Side-chain replacements in a minibinder against ribosomal protein bS6

The target is small ribosomal subunit protein bS6 from Clostridia, possibly one domain of it: MNKYELAMILSPVLDEEGRVEEVAKIQATLERFGAKIEKVDDWGKRKLAYEIKKVNEGFYSFTAFEAPADAPAEIESRMRIMENVLRYLIIRKEA

The starting design is an 88-residue minibinder: MSREEIKEYIREFIELLEKGDEEELKKFYKKIKEELSKYDIKELYDPDPNSIYNVMLVILMFLGGMEDKEEREYVKKWLREVLEEEDQ

Predicted complex (target, then binder):
Amino acid sequence: MNKYELAMILSPVLDEEGRVEEVAKIQATLERFGAKIEKVDDWGKRKLAYEIKKVNEGFYSFTAFEAPADAPAEIESRMRIMENVLRYLIIRKEA
Amino acid sequence: MSREEIKEYIREFIELLEKGDEEELKKFYKKIKEELSKYDIKELYDPDPNSIYNVMLVILMFLGGMEDKEEREYVKKWLREVLEEEDQ
Repeated sequence: MNKYELAMILSPVLDEEGRVEEVAKIQATLERFGAKIEKVDDWGKRKLAYEIKKVNEGFYSFTAFEAPADAPAEIESRMRIMENVLRYLIIRKEA
Repeated sequence: MSREEIKEYIREFIELLEKGDEEELKKFYKKIKEELSKYDIKELYDPDPNSIYNVMLVILMFLGGMEDKEEREYVKKWLREVLEEEDQ
């Protein structure tokens, strides 16, 4: 089990219900691959540094989790095809 | 991370994007991920989207994600503007 942090930016076109559902789907994806979620920080809508997929805002969220070493690749493969995820980043943290 | 260290990363990254060498970009991504593993990712965020302190997160999310040719030009333009403001 390694420590990780997931940063993600979600589409600003989501309404509150849609954003909650998208976050829940992503958390279920993490757990499906053995992640134990430790903390979630939702920062709300923020301006982007540059335009991504025709938008200039997005919902920022940060998730600290522990998972097996092979989990990040599986999680990334799922998040890559999620329409409402503008960006994601998983970083392994030093123990 | 100091402003001067960030400026050096910006210059290196722009040069790599202009070369278009995907293997060097992968090595750069790996180097930056290792450098930033010492920080919480949210410490790399500034509410001002044009702040130099957002640069490392922007680079990581660009390199780790779903970019296309048009986005390479957008991020290069933004990074040059950040450098230009720092040199005033």

The site spans the target's strands, including A7, I9, W43, F62, L89 and I91, and loops that carry Y50 and K93. The binder meets the strands mainly with helix 3 and the loop before it, while helix 4 lies near target Y50 and R87. All structures and outcomes here are computed, with changes in binding judged by how a model scores each predicted interface. Each step alters the baseline, the best design so far, and every replacement is in the binder.

The first step makes Y39→H and V75→Y. Loop residue Y39 hydrogen-bonds through its backbone to target K93, and V75 in helix 4 rests on target Y50. The variant ranks about level with the baseline, which stays. H39 keeps the backbone bond, which needs no particular side chain. Y75 adds a hydrogen bond to target R87, but binder I41 loses several contacts, perhaps offsetting the gain.

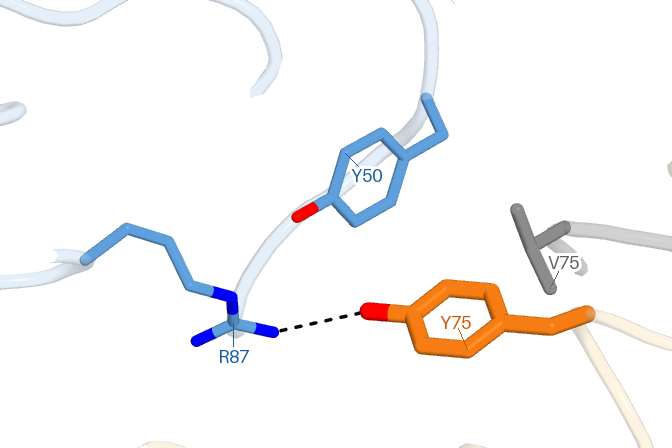
V75→Y beside target Y50 and R87, with the old side chain gray, the new one orange and target residues blue. The close-ups each come from a single predicted structure, whose polar contacts are dashed; the discussion ignores those that don't recur across predictions.

Next come D40→P and M61→K. Loop residue D40 sits near the like charge of target E5. M61 in helix 3 lies against target A7, I9, R87 and L89, with a backbone bond to R87. The pair ranks far worse, and the model cannot place the binder with confidence. Lysine would bring a charge into a largely nonpolar patch beside an arginine, and proline may distort the loop; either could be responsible.

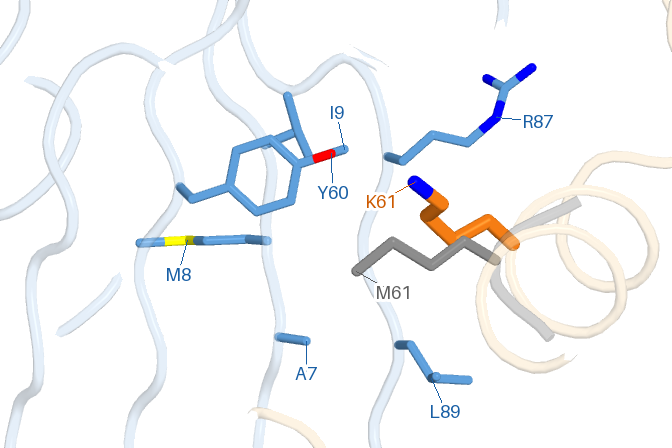
M61→K among target A7, I9, R87 and L89.

S37→H changes a helix 2 residue whose backbone bonds to target K93, while Y45→M changes a loop residue touching target W43, R46 and Y60. By the score, little changes, and neither is kept. H37 pairs its backbone with target E94, and M45 covers target W43, Y60 and F62. This aromatic patch apparently accepts a flexible nonpolar chain in place of a ring.

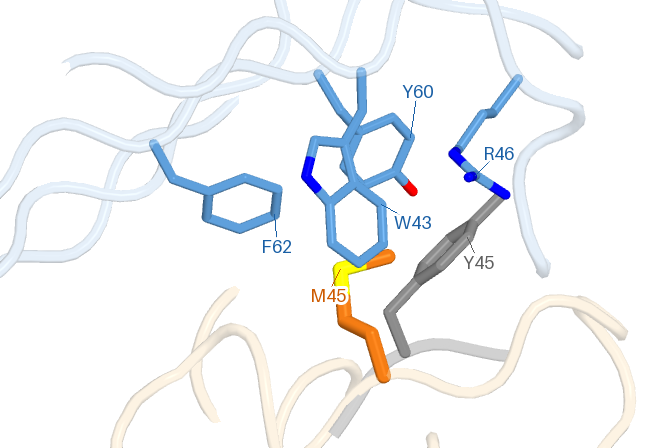
Y45→M with target W43, R46, Y60 and F62.

The fourth step pairs I41→R with L60→N. Loop residue I41 contacts target E5, A7, F62 and I91 and bonds to E5 through its backbone; L60 in helix 3 leans on target L89. The change is computed to be unfavorable. No reliable pose emerges, plausibly because two nonpolar contacts turn polar at once.

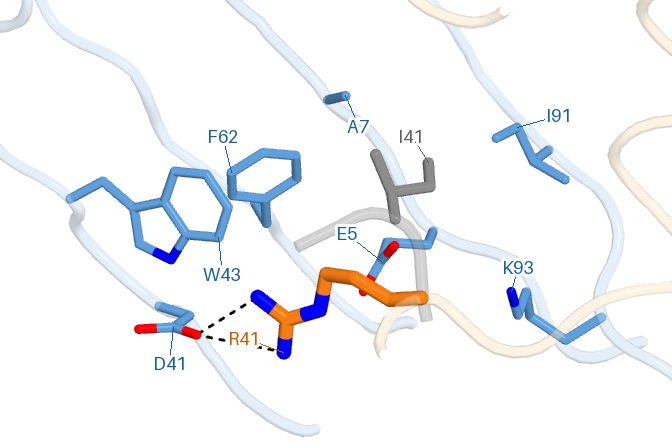
I41→R near target E5, A7, F62 and I91.

K33→L and E71→W follow. K33 in helix 2 hydrogen-bonds to the backbone of target I90, and E71 in helix 4 forms a salt bridge with target R87. This design is far inferior by the score, with an uncertain placement. Neither new side chain can reproduce the old polar interaction, though their shares of the loss cannot be separated.

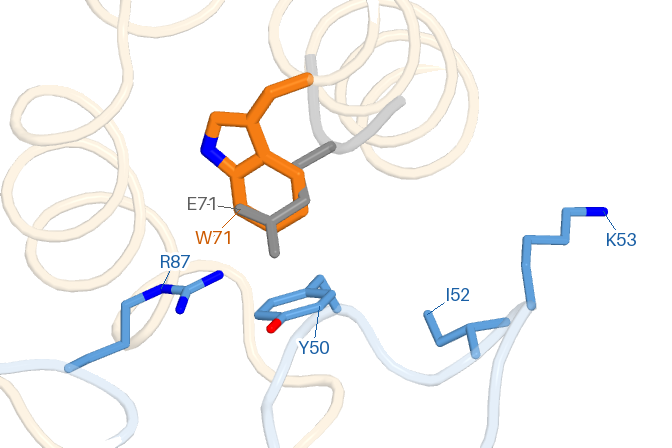
E71→W near target Y50, K53 and R87.

In helix 3, L60→D and F62→D replace the leucine on target L89 and a phenylalanine that only grazes target Y50 and R87. The result ranks worse and has no dependable pose. Carboxylates are costly to shield from water, and aspartate is a poor helix former, so both the interface and the helix may suffer.

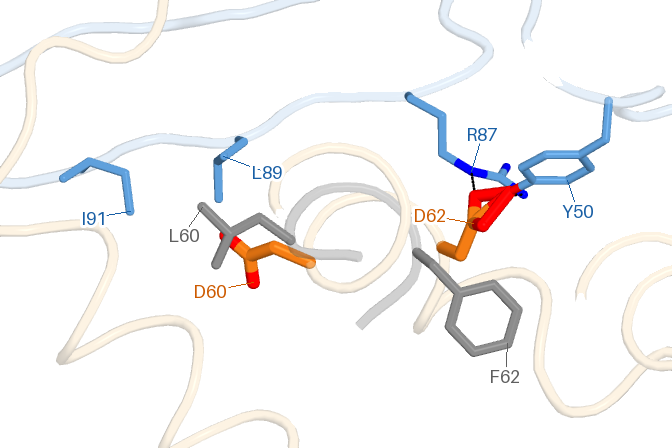
L60→D and F62→D with target Y50, R87, L89 and I91.

The seventh step combines M66→V, at a loop residue touching target R80, with E71→V, at the salt bridge to target R87. It is computed to be unfavorable, and the binding mode is left unresolved. Valine is shorter than both original residues and uncharged, so it may preserve neither contact.

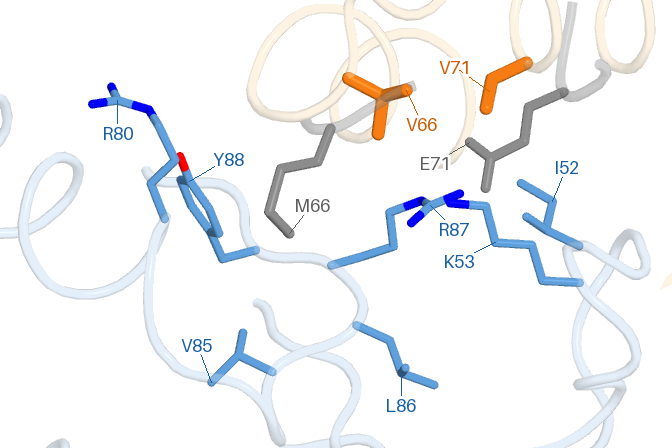
M66→V and E71→V with target K53, R80 and R87.

The same contacts, with target R80 and R87, are at stake in M66→D and E71→W. This variant also ranks worse, without a trustworthy pose. Aspartate could in principle pair with target R80, but any such benefit is not enough. Losing binder E71 is the common thread with the previous step, although M66 changes in both too.

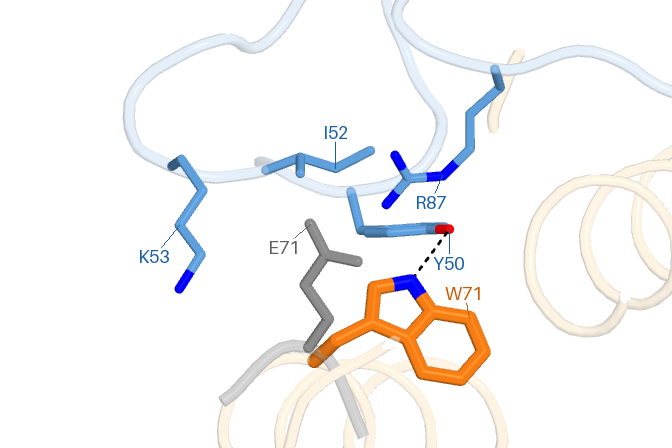
E71→W alongside target Y50, I52, K53 and R87.

K42→A and Y45→L both fall in the loop before helix 3. K42 forms a salt bridge with target D41 and touches target W43 and F62, but sits near the positive target K39. Y45 lies on target W43, R46 and Y60. The pair ranks better and becomes the baseline. A42 makes a backbone bond to target E5 and fits against target D41 and F62, while L45 covers target W43 and F62. Elsewhere, binder S37 pairs its backbone with target E94, and binder E71 reaches target Y50. Smaller side chains and relief of charge repulsion may let the loop settle closer, even at the cost of a salt bridge.

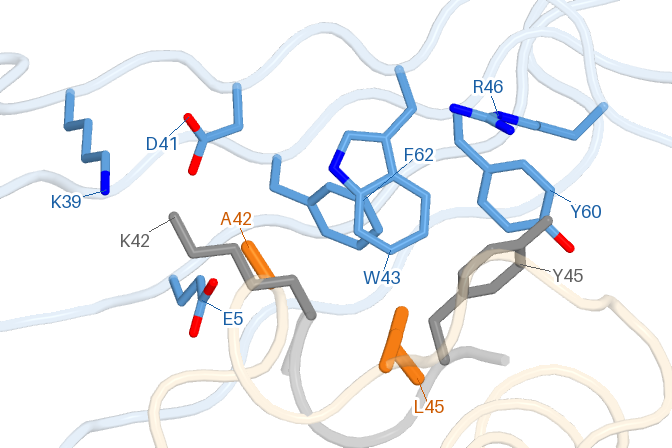
K42→A and Y45→L with target E5, K39, D41, W43 and F62.

The tenth step makes I41→R and E71→M. In this baseline, I41 contacts target E5, F62 and I91. E71 touches target Y50, bonds to the backbone of target K53 and pairs with target R87. The variant ranks far worse and cannot be positioned reliably. Methionine has roughly glutamate's reach without its charge, and arginine probably suits the nonpolar surroundings of position 41 poorly.

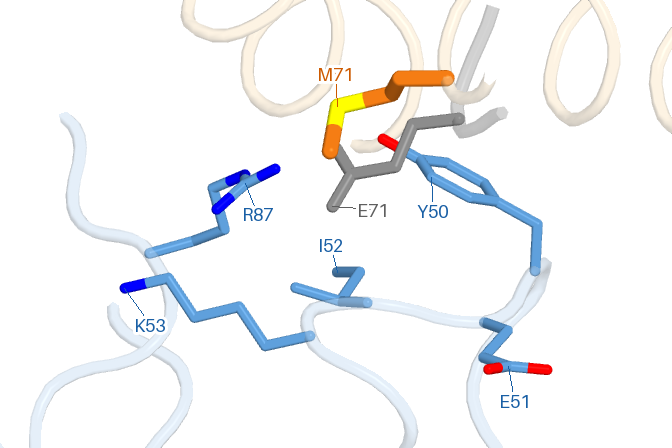
E71→M near target Y50, K53 and R87, with the variant laid onto the earlier design's pose.

D40→N neutralizes the residue near target E5, and E71→W replaces the partner of target Y50, K53 and R87. The combination is inferior by the score. N40 only brushes target E5 and K93, and W71 holds no consistent contact. Binder M61 also loses its backbone bond to target R87, suggesting that the glutamate helps organize the neighboring interface.

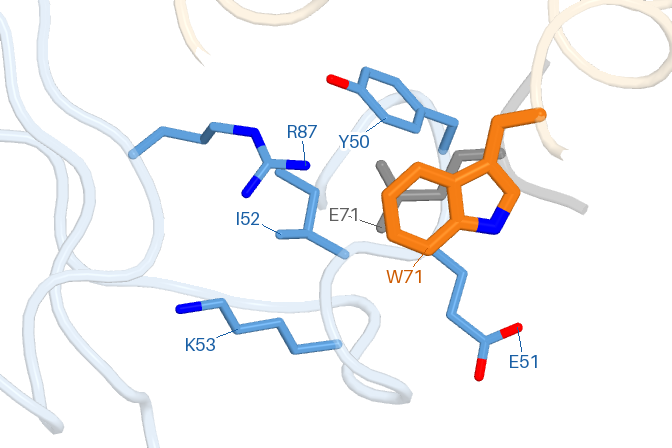
E71→W with target Y50, E51, K53 and R87.

E43→V alters a loop residue that scarcely reaches target K39, and E71→R reverses the charge facing target R87. The step is computed to be strongly unfavorable, with no settled pose. Repulsion between the arginines is a likely cause. Every variant lacking binder E71 has fared worse, though each carries a second replacement.

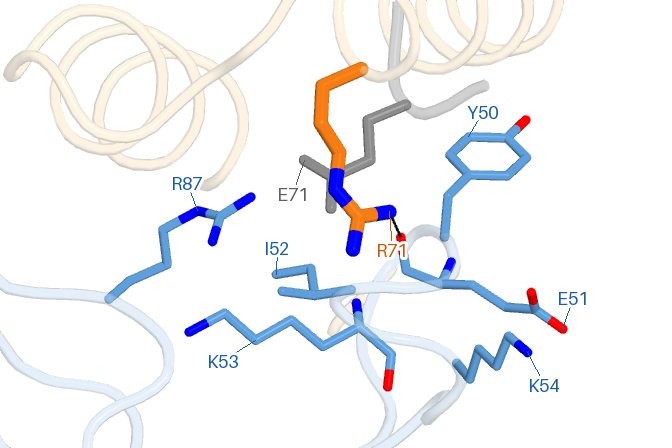
E71→R near target K53, K54 and R87.

D40→L and A42→W come next. D40 neighbors target E5, while A42 bonds to it through the backbone and touches target D41 and F62. The design ranks worse. L40 makes only glancing contact, and W42 spreads over target E5, K39, F62 and A64 but lacks the backbone bond. The ring's bulk may hold the loop away from the target strand.

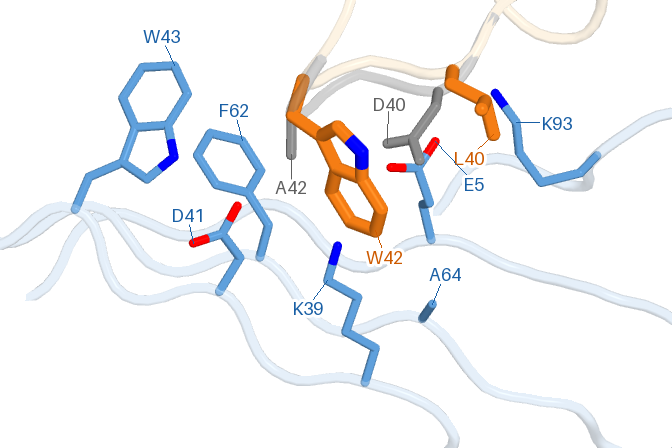
A42→W and D40→L with target E5, K39, F62, A64 and K93.

A42→R changes that alanine beside target E5, D41 and F62, and P49→L changes a loop proline that touched target K47 in the starting design. By the score, the pair is inferior. R42 gains a salt bridge to target E5, but loses the backbone bond and approaches the like charge of target K39. L49 lies on target R46 and Y60, and binder I41 loses target F62. Lysine, tryptophan and arginine at position 42 all lack alanine's backbone bond, which points to size as the difficulty.

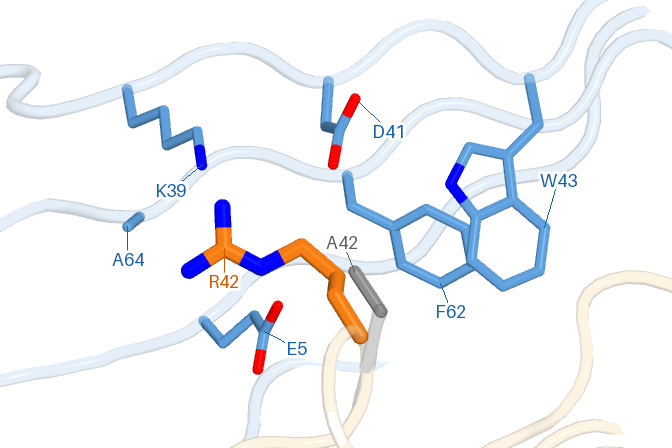
A42→R with target E5, K39, D41 and F62.

The fifteenth step makes E43→A, at the loop residue with marginal contact to target K39, and G64→A, at a helix 3 residue with no regular target contact. It is computed to be favorable, and both replacements carry forward. A43 has no lasting contact, A64 lightly touches target Y88 and L89, and binder Y29 gains contact with target L89. Alanine may steady the helix while adding a little nonpolar surface, though its effect is not isolated.

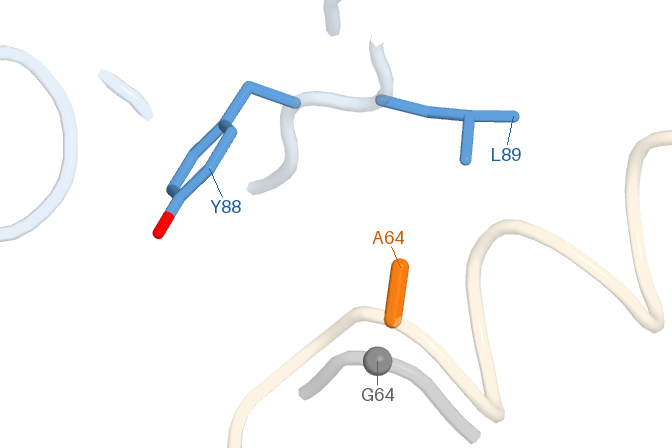
G64→A beside target Y88 and L89.

K38→R replaces a loop residue resting on target E94, and Y74→G removes a helix 4 ring lying on target Y50 and E51. The variant ranks better and takes over as the baseline. R38 keeps the E94 contact, and G74 hardly reaches Y50. Binder L60 gains target I91, while binder Y29 loses target L89. These contacts do not readily explain the improvement.

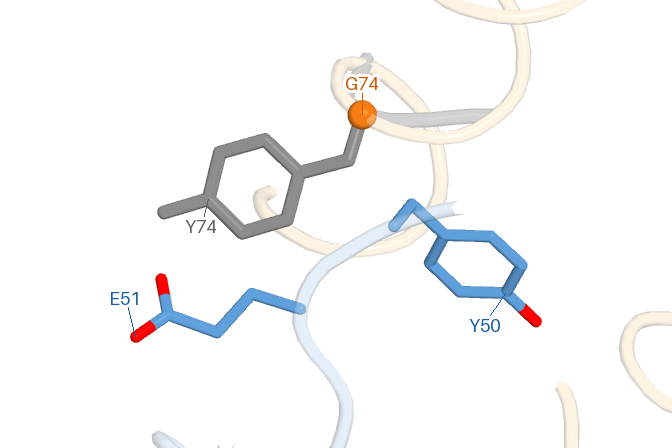
Y74→G next to target Y50 and E51.

I32→L changes a helix 2 residue with no persistent target contact. I41→L changes the residue against target E5, F62 and I91. The result is superior by the score and is kept. L32 stays off the interface, and L41 retains the same partners and the backbone bond to target E5. Binder L45 now reaches target R46 and Y60, and binder P47 meets target W43, although binder L60 loses target I91. Leucine preserves the nonpolar character that arginine lacks, and its different branching may seat the loop better; L32 could also contribute through the fold.

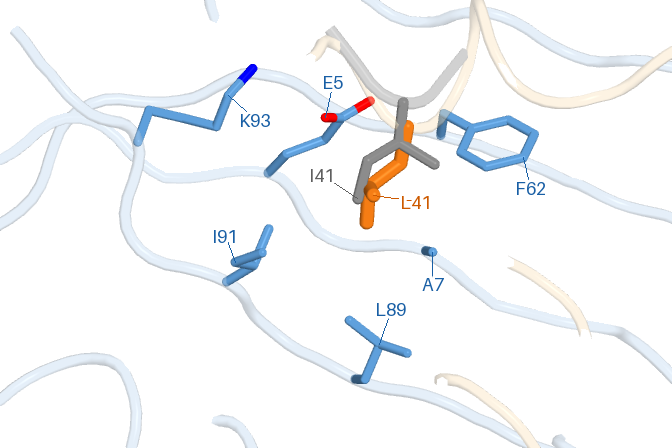
I41→L among target E5, A7, F62 and I91.

This is the best design overall. It carries I32→L, K38→R, I41→L, K42→A, E43→A, Y45→L, G64→A and Y74→G, ranks far better than the start, and has a confidently predicted interface: MSREEIKEYIREFIELLEKGDEEELKKFYKKLKEELSRYDLAALLDPDPNSIYNVMLVILMFLAGMEDKEEREGVKKWLREVLEEEDQ

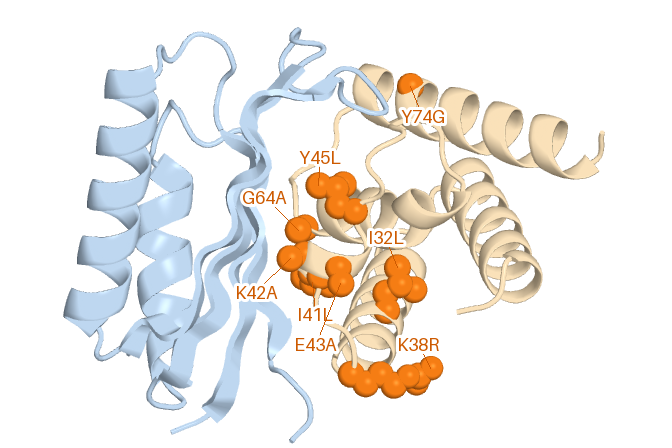
The whole final complex, with the target pale blue, the binder pale orange and side chains that differ from the start as orange spheres.

The predictions favor a binder loop that lies close to the target, making backbone bonds from positions 37, 39, 41 and 42 to target E94, K93 and E5. Its preferred side chains are an aliphatic residue at 41 against target F62 and I91, a small one at 42, and a nonpolar one such as leucine at 45 on the aromatic patch around target W43. In helix 3 they favor nonpolar L60, M61 and A64 around target L89, with M61 also covering target A7 and I9. In helix 4 they favor glutamate at 71, facing target R87 and the K53 backbone, with V75 on target Y50.

They disfavor polar or charged residues at binder positions 41, 60 and 61, bulk at 42, and any tested substitute for E71. Variants replacing binder D40 also all rank worse despite the nearby target E5, and D40 forms a salt bridge with target K93 in the final model. Because replacements always come in pairs, these preferences are inferences, best supported where the same pattern recurs with different partners.